User: An exposed tyrosine sits on a helix of my target, an Fe2+/Zn2+ uptake regulation protein from Bacteroidales. How does this 66-residue minibinder meet the surface around it?

Target: MATVNKIRDAGLKVTPQRKSVYEVMMRLRHATVDEIIAGVQKKDSSMTLSTIYRILDTFCKAGILSLVCHPGTGKCYYDICVTEHHHVFDGREIMDYMDPELTGMIRDYLLHRHFALGEIEKIQVQITLNKNNV

Starting binder: SEEIAFYEFLPRVKRQFRTMSYEQRKQLAEKSLEEALKKFPGLSPEYIEEMMREALESFIEEAKNQ

Model: That residue is the target's Tyr53, and the binder covers it with Tyr7 and Leu10 from helix 1 and Met51 and Ala55 from helix 3. Nearby, the target presents nonpolar Leu49 and Leu67 and charged Arg54 and Asp57. All structures here, and all judgments of whether binding rises, falls or holds, are computed rather than measured.

User: For the first round, estimate whether Y47T/A55W improves, impairs or maintains binding.

Model: It likely impairs binding severely, so the starting design remains the current lead. In helix 3, binder Tyr47 only grazes target Ser50, while Ala55 rests against target Tyr53. The variant has no reliable predicted placement. Tryptophan may crowd the target's tyrosine, but the two edits cannot be separated.

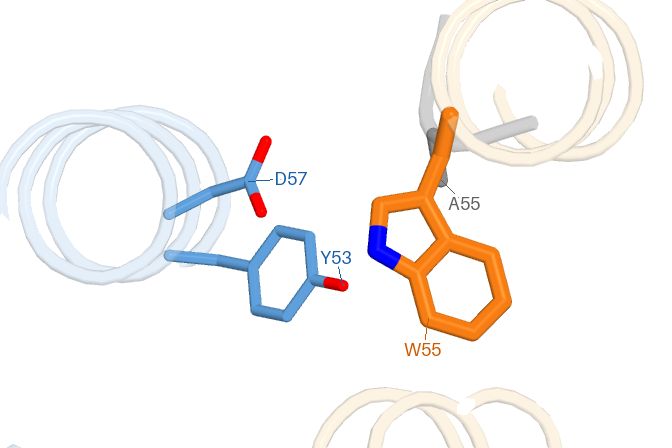
A55W beside target Tyr53 and Asp57, with the old side chain gray, the new one orange and target residues blue. Each close-up shows one of several predicted models, with close polar atoms joined by dashes; a bond that most other predictions lack is treated as absent in the text.

User: Does E8R/E54Q leave the target bound more firmly than the current lead does?

Model: No, far less firmly in the prediction, and both edits are dropped. Binder Glu8 touches target Val33 near the like-charged Asp34, and binder Glu54 forms a salt bridge with target Arg54. Arginine looks attractive beside Asp34, yet no convincing complex emerges. Losing the salt bridge is one possible cause.

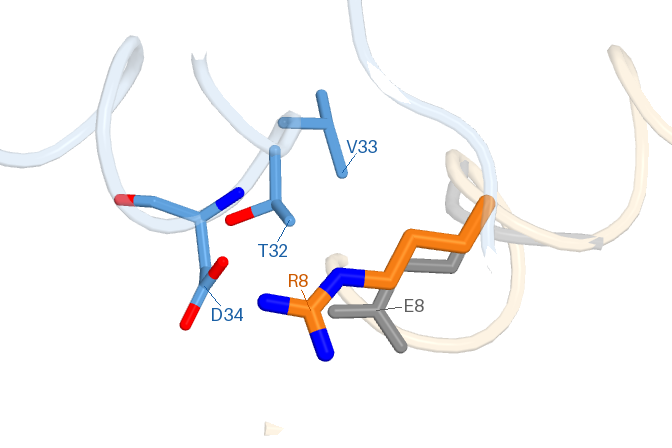
E8R near target Thr32, Val33 and Asp34, with the variant overlaid on the earlier design's pose.

User: Does R15Y strengthen binding to the target?

Model: Yes, predicted binding strengthens greatly, and R15Y enters the current lead. Arg15 in binder helix 1 touches only target Cys69, whereas Tyr15 lies along the target strand at Leu67, Val68 and Cys69. A broad aromatic ring probably suits this nonpolar stretch better than a flexible, charged side chain.

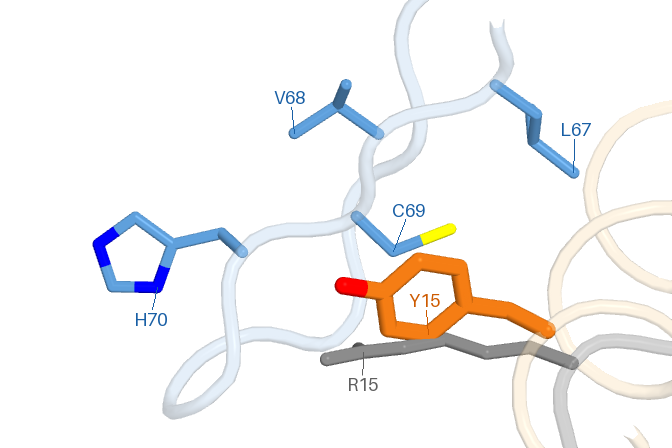
R15Y with target Leu67, Val68, Cys69 and His70.

User: Is K14Q/A55S likely to hurt the interaction?

Model: No, it is expected to help, and both edits are kept. Binder position 14 trades a salt bridge with target Asp57 for packing against Leu67. Binder Ser55 stays against target Tyr53 and adds a hydrogen bond to it, with little extra bulk. Elsewhere, binder Phe59 reaches target Lys61, while binder Glu54 stops packing against Arg54. Either edit could supply the gain.

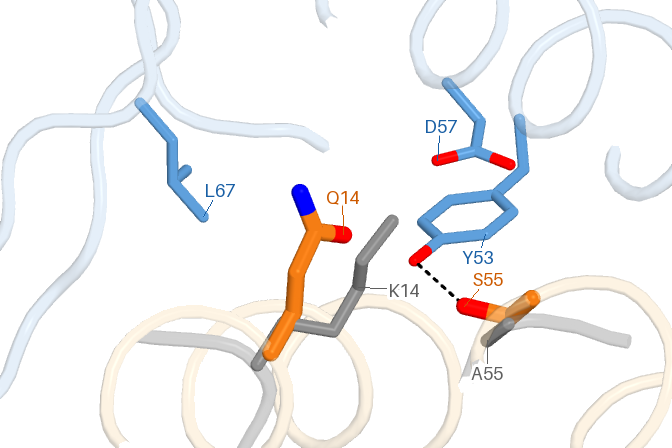
K14Q/A55S with target Tyr53, Asp57 and Leu67.

User: Estimate whether L10Y/S55N improves, impairs or maintains binding.

Model: It likely impairs binding badly and is set aside. Binder Leu10 and Ser55 both press against target Tyr53, the serine also through its hydrogen bond. Enlarging both may leave too little room for that ring, although the variant's placement is too uncertain to show this.

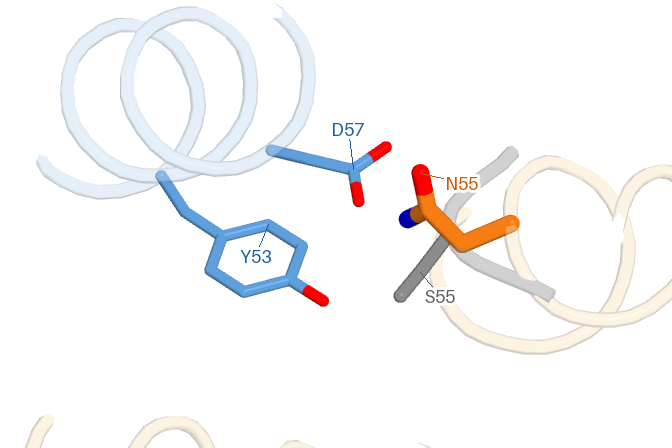
S55N beside target Tyr53 and Asp57.

User: With P11W, is the target held more firmly than by the current lead?

Model: No, the modelled hold is much weaker, so proline stays. Pro11 in binder helix 1 nestles among target Tyr53, Leu67 and Cys76. With tryptophan there is no dependable bound arrangement, suggesting that this space takes a compact ring but not a large one.

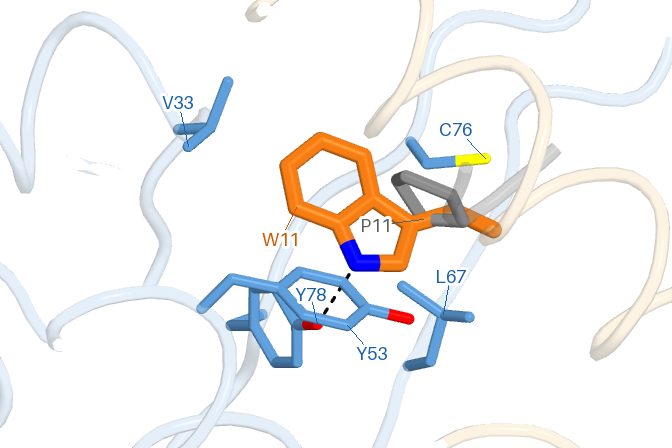
P11W among target Val33, Tyr53, Leu67, Cys76 and Tyr78.

User: Does Q24E strengthen binding?

Model: No, computed binding stays about the same, and Gln24 is retained. This position in binder helix 2 makes no lasting target contact with either side chain, which probably explains why the added charge matters little. Target Ser50 gains contact with binder Tyr47 and loses it with Met51.

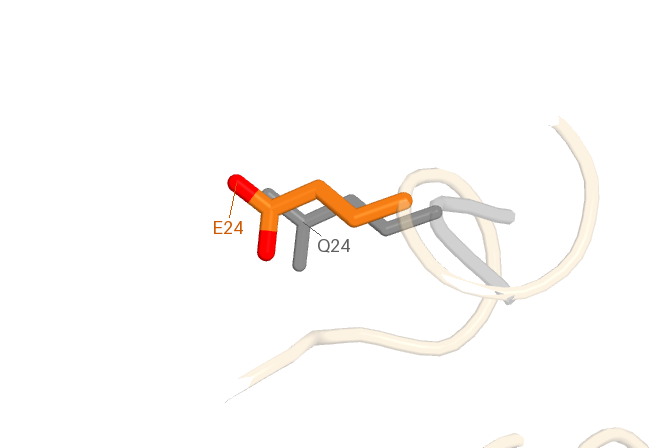
Q24E, with no target residue near enough to draw.

User: Is R12K likely to hurt the interaction?

Model: No, the interaction is predicted to stay much the same, and the current lead keeps Arg12. That helix 1 arginine touches target Cys76 and hydrogen bonds to the backbone of target Gly74. Lysine preserves only the Cys76 contact, so the hydrogen bond appears dispensable.

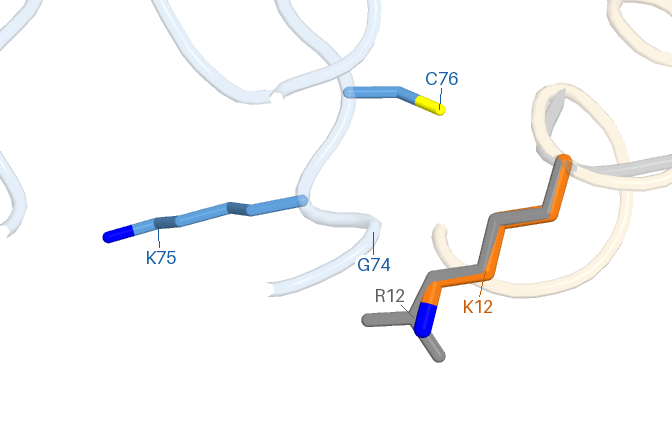
R12K beside target Gly74, Lys75 and Cys76.

User: Would you expect Y7F/F59L to improve, impair or maintain binding?

Model: It likely improves binding, and both edits join the current lead. Binder Phe7 keeps the tyrosine's contacts with target Leu49, Ser50 and Tyr53 but leaves Val33. Binder Leu59 touches target Lys61, as phenylalanine does. Elsewhere, binder Gln14 gains a hydrogen bond to target Asp57, binder Tyr47 settles against Ser50, and binder Glu50 forms a salt bridge with Arg54. The gain may reflect better overall seating, and neither edit can claim it alone.

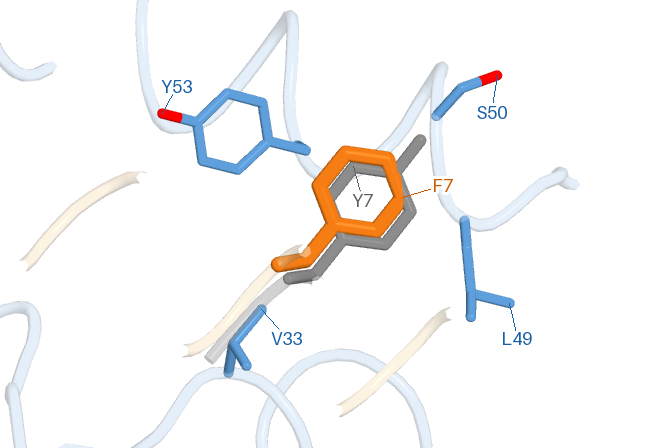
Y7F with target Val33, Leu49, Ser50 and Tyr53.

User: Does E54D leave the target more firmly bound?

Model: No, about as firmly by prediction, so Glu54 remains. The binder's glutamate forms a salt bridge with target Arg54 and a backbone hydrogen bond to target Lys61. Aspartate loses that hydrogen bond but keeps the bridge and packs against Arg54, so either acid seems able to reach.

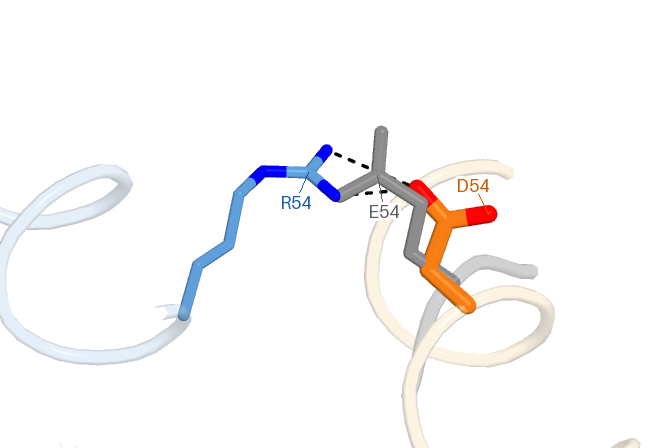
Binder edit E54D beside target Arg54.

User: Does E3L/F7Q strengthen binding?

Model: No, predicted binding gets far weaker, and the pair is discarded. Binder Glu3 touches target Leu49, while Phe7 spans target Leu49, Ser50 and Tyr53. The variant cannot be placed with confidence. Exchanging the ring for a polar amide plausibly removes important packing, though E3L may contribute.

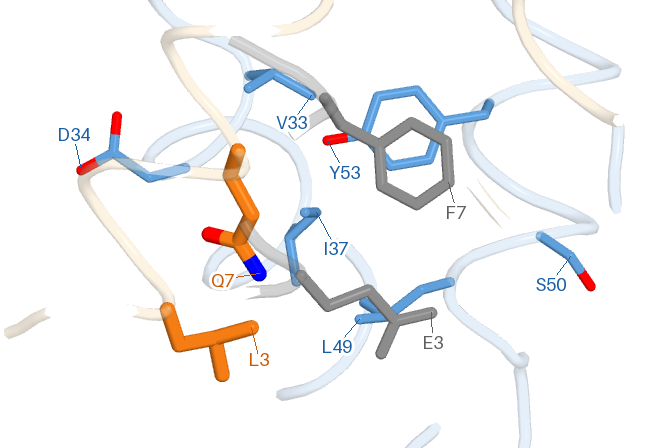
E3L/F7Q with target Val33, Asp34, Ile37, Leu49, Ser50 and Tyr53.

User: Is R12Q/E54D likely to harm the interaction?

Model: No, the modelled interaction is about level, and the current lead is unchanged. Binder Gln12 lies against target Gly74 and Cys76 as arginine does, and hydrogen bonds to the Gly74 backbone. Binder Asp54 again pairs with target Arg54 and gives up the Lys61 bond. A positive charge at binder position 12 seems unnecessary.

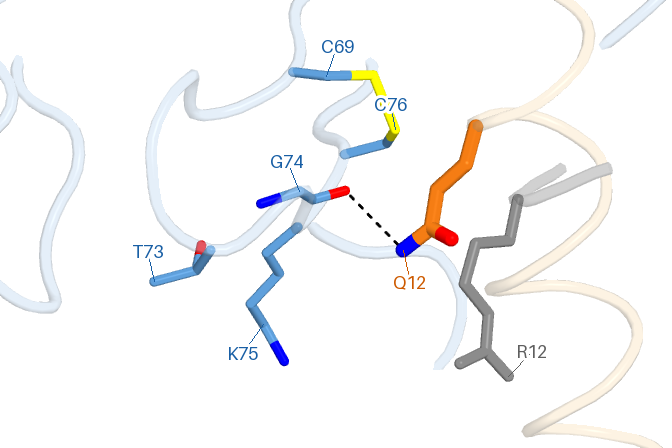
R12Q with target Cys69, Thr73, Gly74, Lys75 and Cys76.

User: Estimate whether L10F improves, impairs or maintains binding.

Model: It likely impairs binding sharply, so Leu10 stays. Both side chains touch target Tyr53, and the variant even gains hydrogen bonds from binder Arg12 to the target's Gly74 backbone and from binder Ser55 to target Asp57. The contacts do not explain the loss. A rigid ring may simply fit there less well than leucine.

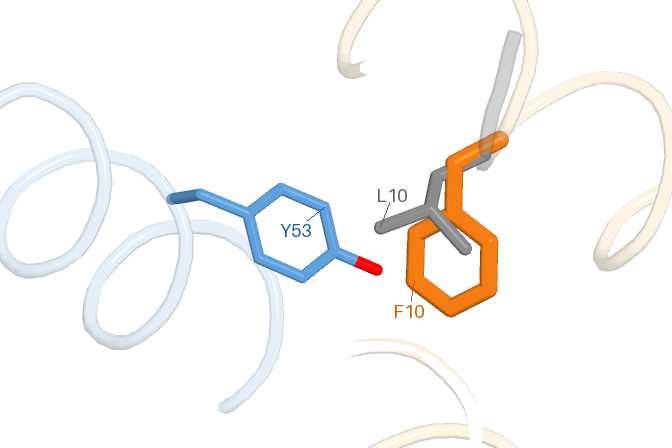
L10F beside target Tyr53.

User: Does I4L/S55W hold the target more firmly than the current lead?

Model: No, less firmly as modelled, and neither edit is kept. Binder position 4 shifts from target Leu49 to Asp34. Binder Trp55 still touches target Tyr53 but lacks the serine's hydrogen bond to it and the backbone bond to Lys61. The binder's Gln14, Tyr47 and Glu50 also lose their respective links to Asp57, Ser50 and Arg54. New contacts from binder Pro11 to Tyr53 and from Arg12 to Gly74 apparently fail to compensate.

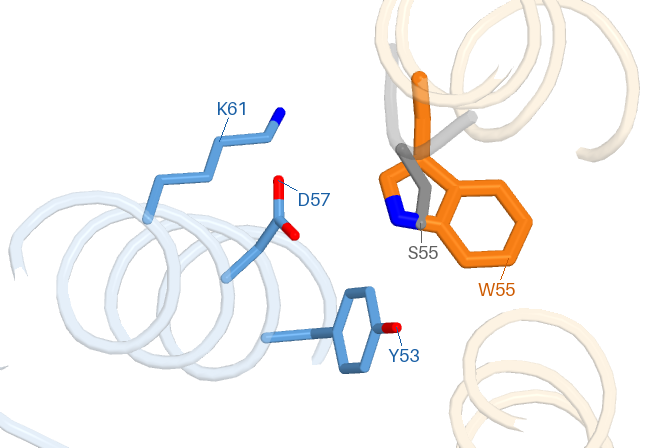
S55W with target Tyr53, Asp57 and Lys61.

User: Does R12P strengthen binding?

Model: No, computed binding gets much weaker, and arginine is retained. Proline gives up the contacts with target Gly74 and Cys76. The binder also loses packing from Tyr15 to target Val68, Ser55 to target Tyr53 and Leu59 to target Lys61. Proline cannot donate a backbone hydrogen bond, so a second one beside Pro11 may distort helix 1.

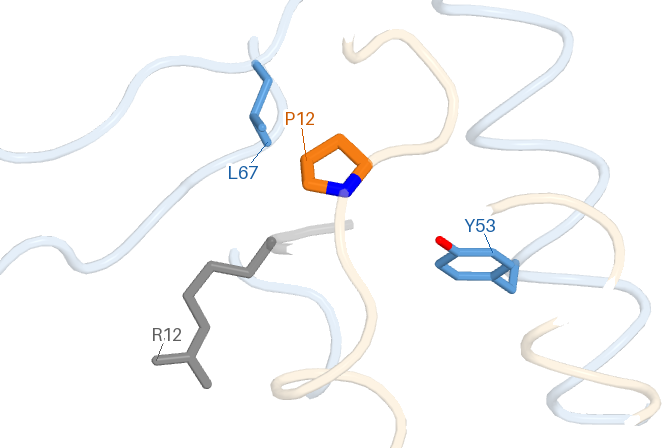
R12P with target Tyr53 and Leu67, the old binder overlaid on the new pose.

User: Is E54A/S55N likely to hurt the interaction?

Model: Yes, it is predicted to hurt greatly, and the current lead stands. Binder Ala54 has no stable target contact, forfeiting the Arg54 salt bridge and the Lys61 bond. Binder Asn55 touches target Tyr53 but loses the hydrogen bonds to Tyr53 and Lys61. Helix 3 probably needs some of these polar links, though this round cannot say which.

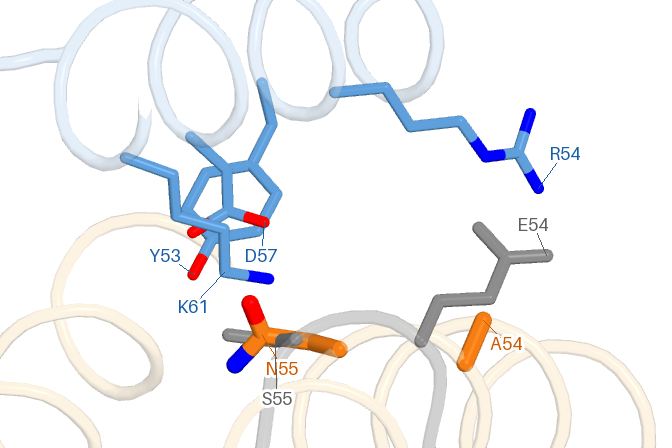
E54A/S55N with target Tyr53, Arg54, Asp57 and Lys61.

User: Which design ranks best overall?

Model: The one carrying Y7F/K14Q/R15Y/A55S/F59L. Its predicted binding is far better than the starting design's, and its interface is modelled with confidence.

Final binder: SEEIAFFEFLPRVQYQFRTMSYEQRKQLAEKSLEEALKKFPGLSPEYIEEMMRESLESLIEEAKNQ

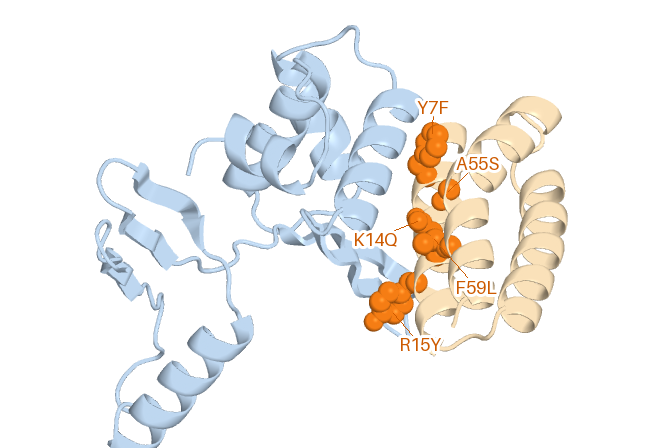
The whole final complex, with the target pale blue, the binder pale orange and side chains that differ from the start as orange spheres.

User: What does this target want from a binder?

Model: The predictions favor a close fit around target Tyr53, supplied by the binder's aromatic Phe7, aliphatic Leu10, flexible Met51 and small, hydrogen-bonding Ser55. Along the target strands they favor compact binder Pro11 and aromatic Tyr15, the only gain traced to a single edit. At the polar edge, they favor acids at binder positions 50 and 54 facing target Arg54, and binder Gln14 bonding to target Tyr53 and Asp57. Binder Ser58 and Leu59 meet target Lys61.

Binder position 12 tolerates lysine or glutamine, position 54 takes either acid, and position 24 lies outside the interface. The predictions argue against phenylalanine at 10, tryptophan at 11 and proline at 12. With less certainty, because those edits come in pairs, they also argue against enlarging Ser55, removing the ring at 7 or neutralizing the acid at 54.